Antibody substitutions against a bacterial nitroreductase domain-containing protein

Target, a nitroreductase domain-containing protein: MADHSERERNKARKRVNDHMSRYLKSGGEDGHIWGGAPTLLLTTIGRESGNPNTTPLIYGRDGNHYILVASRSGAPRNPGWYRNLSKTPDVEIQIKTCHVPARARTATPEEKPALWSIMANIWPPFLEYQSRTDRDIPVVVLEVKR

Starting Fv, numbered sequentially along each chain: VH: QVQLQESGPGLVKPSETLSLTCTVSGFPSKYYSIHWVRQAPGKGLEWLGVIYNQGYTSYNTPFTSRLTISVDTSKNQFSLKLSSVTAADTAVYYCARLDLGAFDHWGQGTLVTVSS VL: EIVLTQSPDFQSVTPKEKVTITCRASQSVFSLLHWYQQKPDQSPKLLIKHASELVSGIPSRFSGSGSGTDFTLTINSLEAEDAATYYCQQSLSIPYTFGQGTKLEIK

The predicted pose of the binder on its target:
Amino acid sequence: MADHSERERNKARKRVNDHMSRYLKSGGEDGHIWGGAPTLLLTTIGRESGNPNTTPLIYGRDGNHYILVASRSGAPRNPGWYRNLSKTPDVEIQIKTCHVPARARTATPEEKPALWSIMANIWPPFLEYQSRTDRDIPVVVLEVKR
Amino acid sequence: QVQLQESGPGLVKPSETLSLTCTVSGFPSKYYSIHWVRQAPGKGLEWLGVIYNQGYTSYNTPFTSRLTISVDTSKNQFSLKLSSVTAADTAVYYCARLDLGAFDHWGQGTLVTVSS
Amino acid sequence: EIVLTQSPDFQSVTPKEKVTITCRASQSVFSLLHWYQQKPDQSPKLLIKHASELVSGIPSRFSGSGSGTDFTLTINSLEAEDAATYYCQQSLSIPYTFGQGTKLEIK
Repeated sequence: MADHSERERNKARKRVNDHMSRYLKSGGEDGHIWGGAPTLLLTTIGRESGNPNTTPLIYGRDGNHYILVASRSGAPRNPGWYRNLSKTPDVEIQIKTCHVPARARTATPEEKPALWSIMANIWPPFLEYQSRTDRDIPVVVLEVKR
Repeated sequence: QVQLQESGPGLVKPSETLSLTCTVSGFPSKYYSIHWVRQAPGKGLEWLGVIYNQGYTSYNTPFTSRLTISVDTSKNQFSLKLSSVTAADTAVYYCARLDLGAFDHWGQGTLVTVSS
Repeated sequence: EIVLTQSPDFQSVTPKEKVTITCRASQSVFSLLHWYQQKPDQSPKLLIKHASELVSGIPSRFSGSGSGTDFTLTINSLEAEDAATYYCQQSLSIPYTFGQGTKLEIK
């Protein structure tokens, strides 16, 4: 049981690392579309280490804002990048070769249904992830900084 | 009321480009995705592709070199271009709105015939 | 690519009888499976979403069940107007795929 869970975590880490490596080596030409969905690279500040941490994520847009879902595939705890940006909301995103500073916030209950719809229409598996957990999966809004 | 309507020429010559437009109304289109699906006469449904609200596209594998999907948000118009067509591309072409994984609204469909 | 295989391909049915159509996925799609009805010369019409959720406005004689790889659409007391072709569709992954269809005709 523990070995199976460890094996699944190692597979996920390798997929993420492979995705990020392709993205960085190609300037986003390889990796920007992943599994049929568009992705960006999000850099957050580690909440304990203070070091930058970069993660590839499926994203959507609402006007000039970027939308992310803190699903962690329905795991019981929020992903580390969400916990990082909850402490340090100034983040950077990379889309292809473009680096954009942004400020993160969690969607309010009033705006979440529309933003959730945007994201589930990009990546329907988010619906399954929500069904796997009692956690109310956060939706994150990235507001582009000047 | 939600409406999707396909338009374009019904006849296209082999080797040329098939070009269609889907005009949508009655819903805030930025919260949904519009997909293209086709159906050859007497055959099943085949998903072609989508343009997402951030402007990026995904295409079904056989079409990646020939298919272009675009959007003009000021006109609520989605466009499909399929280049280098053959008789195998004869089909009814639909645009459809995806809502939470299901296609809840479809256009009426437009038949495109590829013939000399 | 996820293949959806429907059964049967064709069925001739009598009004008021119960009809069952199955859809088998080549891998688990969880509950991301949807059912459509298509009448001749018409667009597909969504009946059931997320395996078992009846769409507003669809008669209650239609129901869906299943999860994972095996799904069923049931028509409880067939009406003449239900003569159509029925398709399942998965939304787990691009490319989205449809079953080959099940054609129902009235005897």

All structures and all effects on binding are computed, not measured.

1. Are heavy Y52F and light L92F tolerated without loss of affinity? Prediction: yes, and affinity even improves. Heavy Phe52 lacks the hydroxyl that hydrogen-bonded to the backbone of target Gly36, but still lies against Gly36, Pro38 and Ile122. Light Phe92 covers target Pro125, as leucine did. Nonpolar rings plausibly suit both patches, though neither substitution can be credited alone. Both enter the working design.

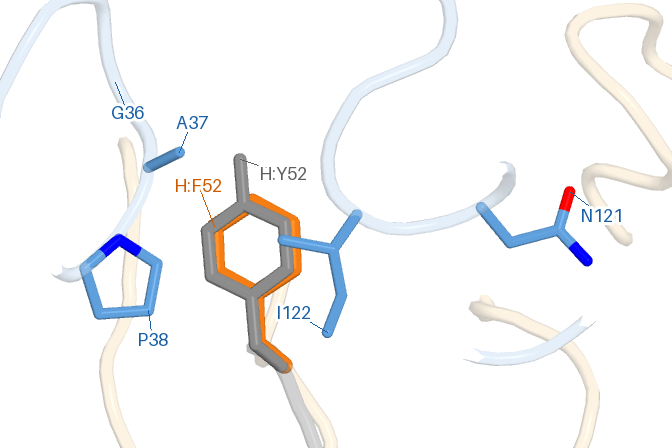
Heavy Y52F, with the old side chain gray, the new one orange, and target residues including Gly36, Pro38 and Ile122 blue. Dashes in these pictures mark polar contacts in a single prediction; the text counts only contacts that most of the models share.

2. Is the interaction likely to be reinforced by light L32Y? Prediction: no, it is likely to be severely undermined. Light Leu32 nestles against target Pro124, Pro125 and Leu127. Tyrosine may be too bulky there, but this candidate cannot be placed reliably on the target, so its contacts are unknown. Leucine stays.

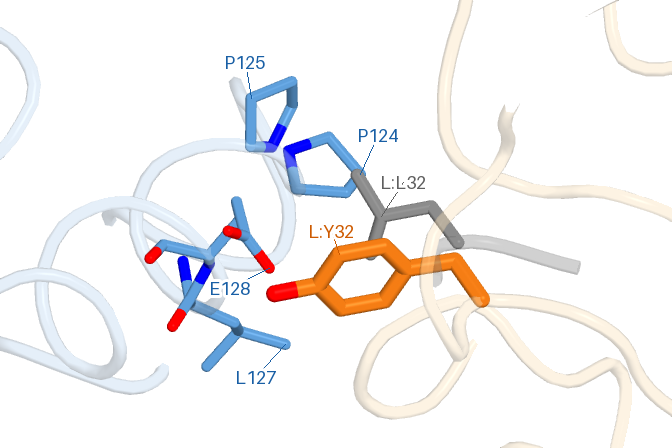
Light L32Y with target Pro124, Pro125, Leu127 and Glu128.

3. What does heavy S58T do to affinity? Prediction: it leaves it about unchanged. Like serine, threonine touches target Gly36 and hydrogen-bonds to its backbone, while heavy Phe52 loses contact with that glycine. The extra methyl group seems to offer little, and serine is retained.

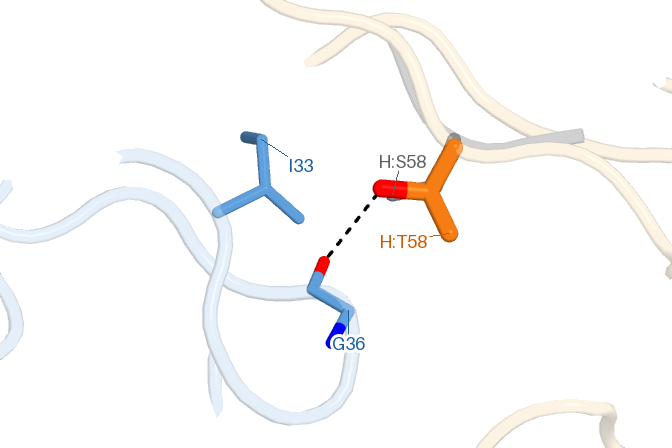
Heavy S58T beside target Ile33 and Gly36.

4. Is light S31K expected to increase affinity? Prediction: yes, an increase is expected. Serine and lysine both only graze target Glu128, and elsewhere heavy Gln54 gains contact with target Gly60. Longer-range attraction between lysine and glutamate may help, but the contacts do not clearly explain the gain. Light Lys31 joins the working design.

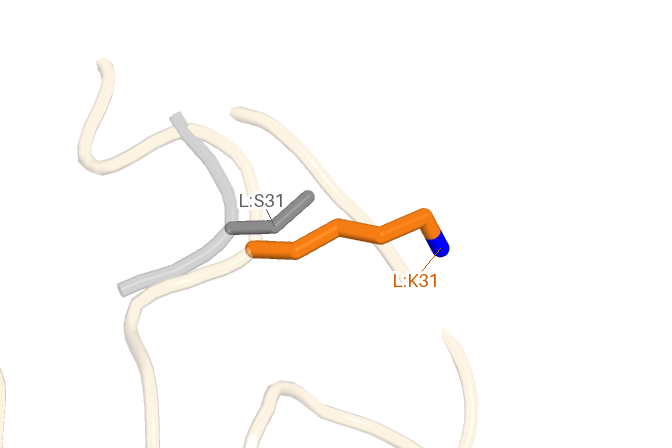
Light S31K, with no target residue near enough to be drawn.

5. For binding, is the candidate with heavy S33T and Y56E an upgrade or a downgrade? Prediction: an upgrade. Heavy Thr33 keeps serine's hydrogen bond to the backbone of target Asn121 and adds packing against that residue. Heavy Glu56 gives up tyrosine's contact with target Ile33, stays against His32 and Pro38, and gains a hydrogen bond to His32 and a salt bridge with Lys96. The closer fit, the charge pairing or both could be responsible. Both substitutions are carried forward.

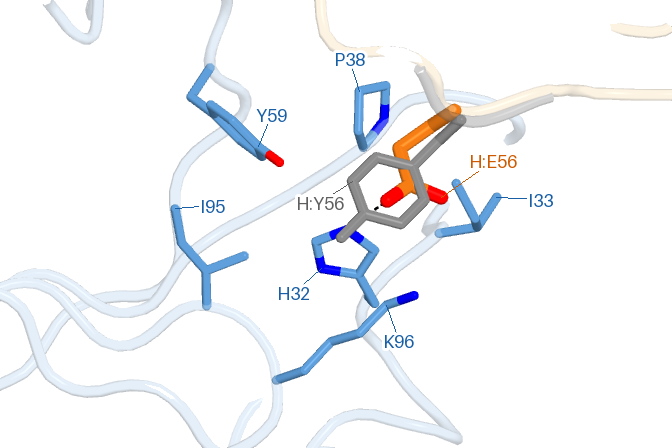
Heavy Y56E among target residues including His32, Ile33, Pro38 and Lys96.

6. Are heavy N53M and light L32Y tolerated without loss of affinity? Prediction: no, much affinity is lost. Heavy Asn53 touches target Arg61 and hydrogen-bonds to its backbone, whereas methionine finds no lasting partner. Light Tyr32 hydrogen-bonds to target Leu127 and Glu128 but abandons leucine's contacts with Pro124 and Pro125, and light Ser91 also leaves Pro124. The new bonds apparently cannot repay these combined losses. Neither substitution is kept.

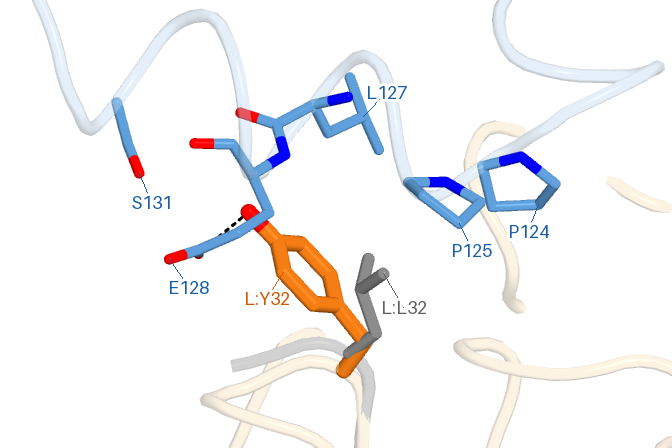
Light L32Y near target Pro124, Pro125, Leu127, Glu128 and Ser131.

7. Is light L32K likely to reinforce the interaction? Prediction: no, it is likely to weaken it greatly. No dependable binding arrangement emerges, so the new contacts cannot be read. A charged side chain is presumably a poor replacement for leucine against the target's nonpolar Pro124, Pro125 and Leu127. The working design stands.

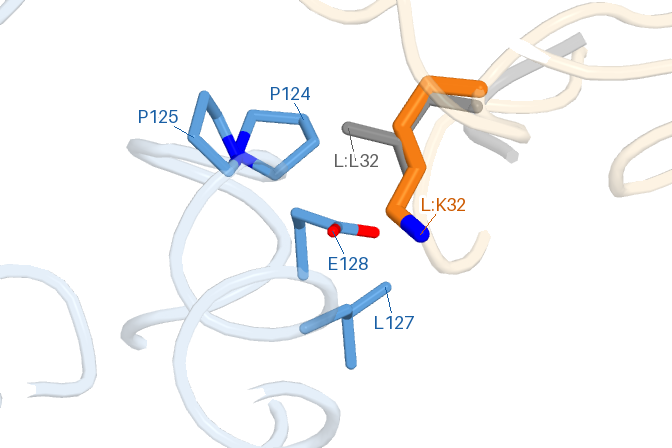
Light L32K with target Pro124, Pro125, Leu127 and Glu128.

8. What does light F30D do to affinity? Prediction: it leaves it much the same. Aspartate lies against target Glu128, as phenylalanine did, and gains a salt bridge with target Arg132. However, it puts a negative charge beside that glutamate, and light Leu32 loses contact with target Leu127. These effects may cancel, and phenylalanine stays.

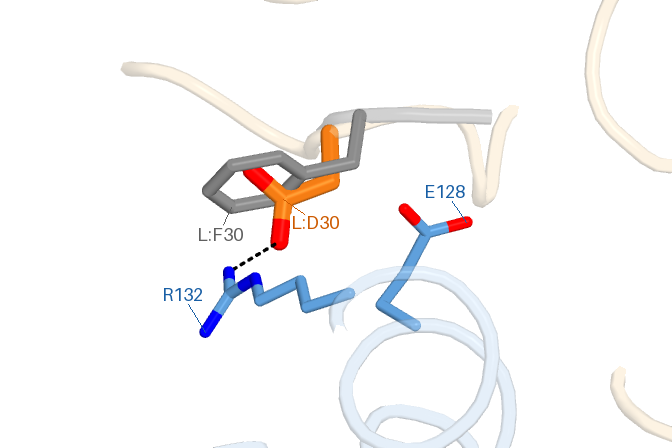
Light F30D beside target Glu128 and Arg132.

9. Are heavy N53Q and D99R expected to increase affinity? Prediction: no, a large decrease is expected. Heavy Gln53 loses asparagine's bond to the backbone of target Arg61, heavy Arg99 loses aspartate's faint contact with target Asn121, and neither settles against the target. The binder shifts, breaking the hydrogen bonds from heavy Tyr31 to target Ser117 and from heavy Thr33 to Asn121. Either longer side chain could be the cause, and both are dropped.

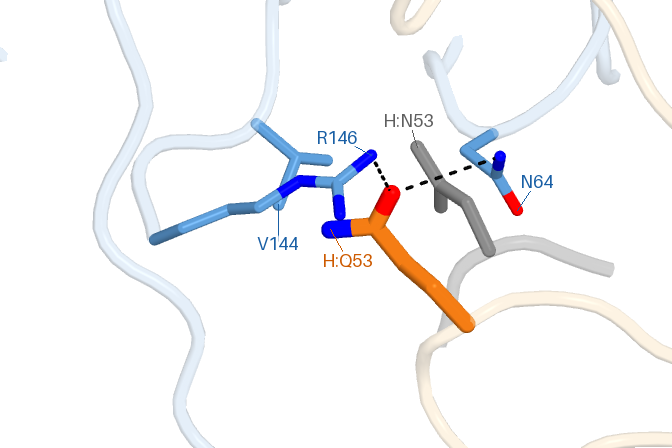
Heavy N53Q, with the earlier binder overlaid on the candidate's pose, near target Asn64, Val144 and Arg146.

10. Is heavy L98F an upgrade or a downgrade for binding? Prediction: neither, a sideways move. The ring keeps leucine's contact with target Asn121 and also reaches Pro124. Meanwhile heavy Thr33 loses its hydrogen bond to Asn121, and heavy Leu100 parts from target Leu127. The added bulk seems to gain contact at its neighbours' expense, and it is not adopted.

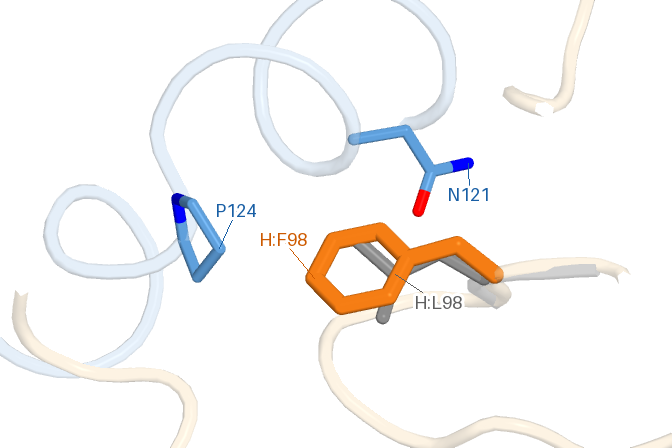
Heavy L98F beside target Asn121 and Pro124.

11. Are heavy D99T and light L32V tolerated without loss of affinity? Prediction: no, affinity is lost. Heavy Thr99 only brushes target Asn121, like aspartate, although the backbone of heavy Gly101 gains a hydrogen bond there. Light Val32 merely skims target Pro124 and Glu128, where leucine rested against Pro124, Pro125 and Leu127. Valine may be too short, but its effect is not isolated. Neither substitution is kept.

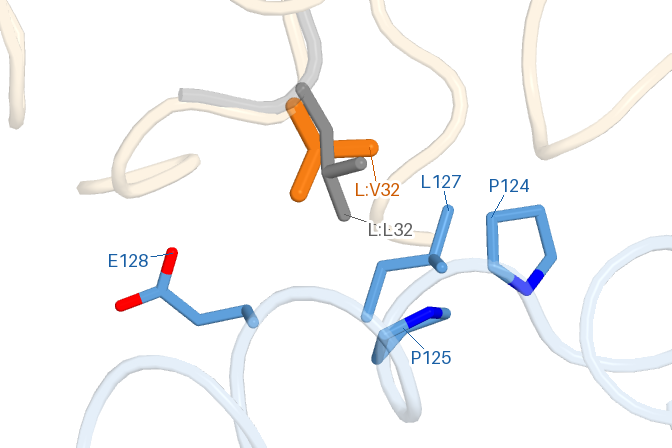
Light L32V with target Pro124, Pro125, Leu127 and Glu128.

12. Is the interaction likely to be reinforced by heavy S58A and light F92Y? Prediction: no, it is likely left about as is. Heavy Ala58 loses serine's hydrogen bond to target Gly36 and scarcely reaches that residue. Light Tyr92 covers target Pro125, as phenylalanine did. The serine bond may be dispensable, unless the tyrosine compensates for it. The working design is unchanged.

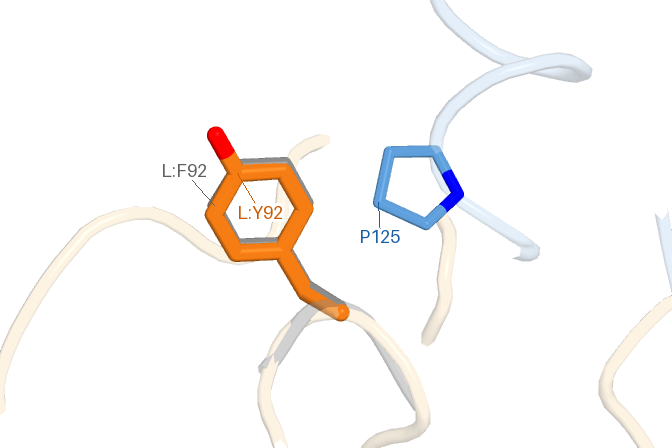
Light F92Y beside target Pro125.

13. What do heavy F52N and L98S do to affinity? Prediction: they lower it sharply. Heavy Phe52 lies against target Ala37, Pro38 and Ile122, and heavy Leu98 against target Asn121. Smaller polar side chains probably forfeit that packing, but the candidate's placement is too uncertain to show this, and the blame cannot be divided. Both are discarded.

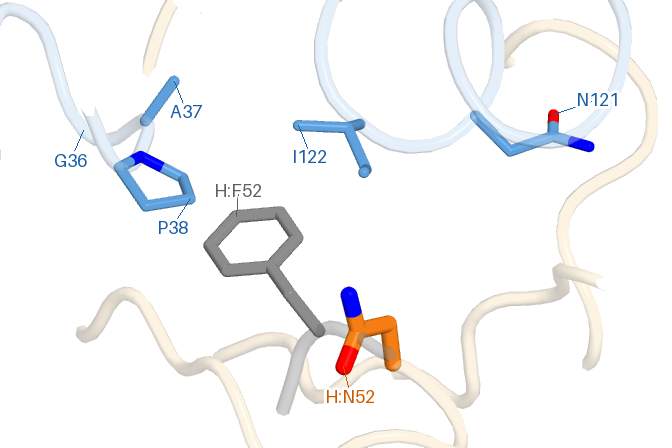
Heavy F52N, with the candidate overlaid on the earlier design's pose, near target Ala37, Pro38 and Ile122.

14. Is heavy D99G expected to increase affinity? Prediction: no, little change is expected. Glycine, like aspartate, has only marginal contact with target Asn121. The backbones of heavy Leu98 and Gly101 gain hydrogen bonds to Asn121, while heavy Leu100 loses contact with target Leu127. A more flexible loop may simply be trading interactions. Aspartate stays.

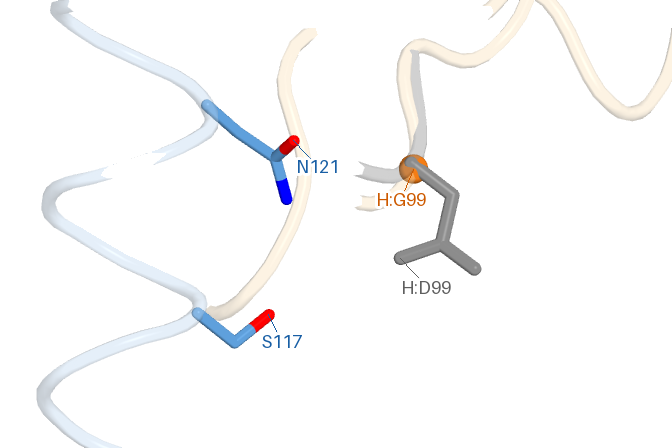
Heavy D99G near target Ser117 and Asn121.

15. For binding, is the candidate with heavy Y32T and light F30N an upgrade or a downgrade? Prediction: a downgrade. Heavy residue 32 only grazes target Asn121 in either form. Light Asn30 keeps phenylalanine's contact with target Glu128, while light Leu32 loses target Leu127. That loss also accompanies the roughly neutral light F30D, so the contacts leave the decline unexplained. Heavy Tyr32 might support its loop's shape, but it is not changed alone. Neither substitution is kept.

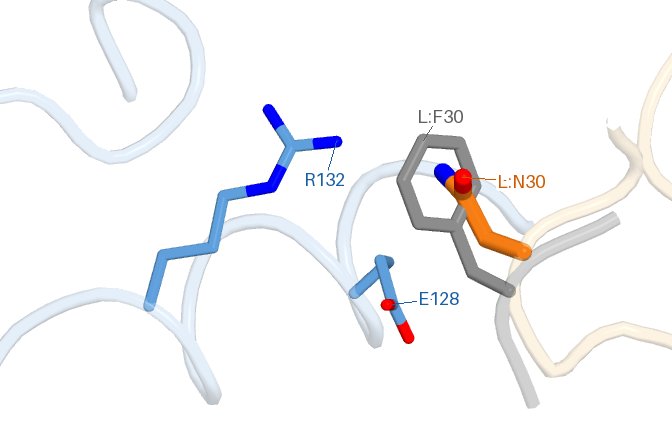
Light F30N beside target Glu128 and Arg132.

The best design carries heavy S33T, Y52F and Y56E with light S31K and L92F. It is predicted to bind far better than the starting antibody, and its interface is modelled with confidence.

Final sequence: VH: QVQLQESGPGLVKPSETLSLTCTVSGFPSKYYTIHWVRQAPGKGLEWLGVIFNQGETSYNTPFTSRLTISVDTSKNQFSLKLSSVTAADTAVYYCARLDLGAFDHWGQGTLVTVSS VL: EIVLTQSPDFQSVTPKEKVTITCRASQSVFKLLHWYQQKPDQSPKLLIKHASELVSGIPSRFSGSGSGTDFTLTINSLEAEDAATYYCQQSFSIPYTFGQGTKLEIK

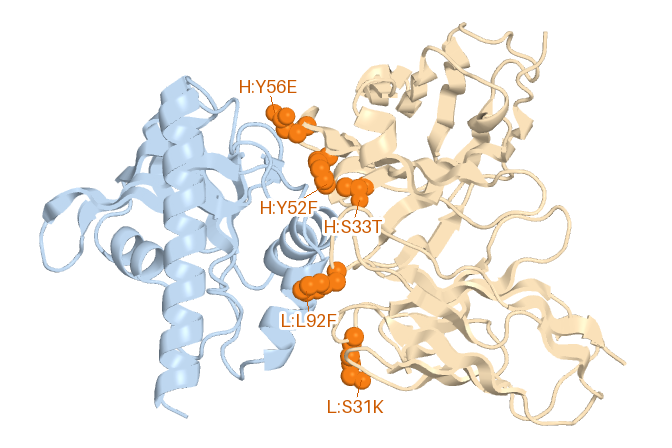
The whole final complex, with the target pale blue, the binder pale orange and the substituted side chains as orange spheres.

The predictions favor nonpolar side chains against the target's prolines: phenylalanine at heavy 52 against Ala37, Pro38 and Ile122, an aromatic ring at light 92 against Pro125, and leucine at light 32 against Pro124, Pro125 and Leu127. Target Asn121 is held by hydrogen bonds from heavy Tyr31, Thr33 and Leu100, with heavy Leu98 alongside.

The favored design also offers amides at heavy 53 and 54 to the backbone of target Arg61 and Tyr59. It pairs heavy Lys30 with target Asp62 and heavy Glu56 with target Lys96, and lysine is preferred to serine at light 31 despite little direct contact.

The predictions argue most clearly against tyrosine or lysine at light 32. They also disfavor valine there, longer side chains at heavy 53, small polar residues at heavy 52 and 98, and heavy Y32T with light F30N, though these warnings rest on paired substitutions. A new hydrogen bond or salt bridge does not reliably improve predicted binding, so weigh it against the contacts it displaces.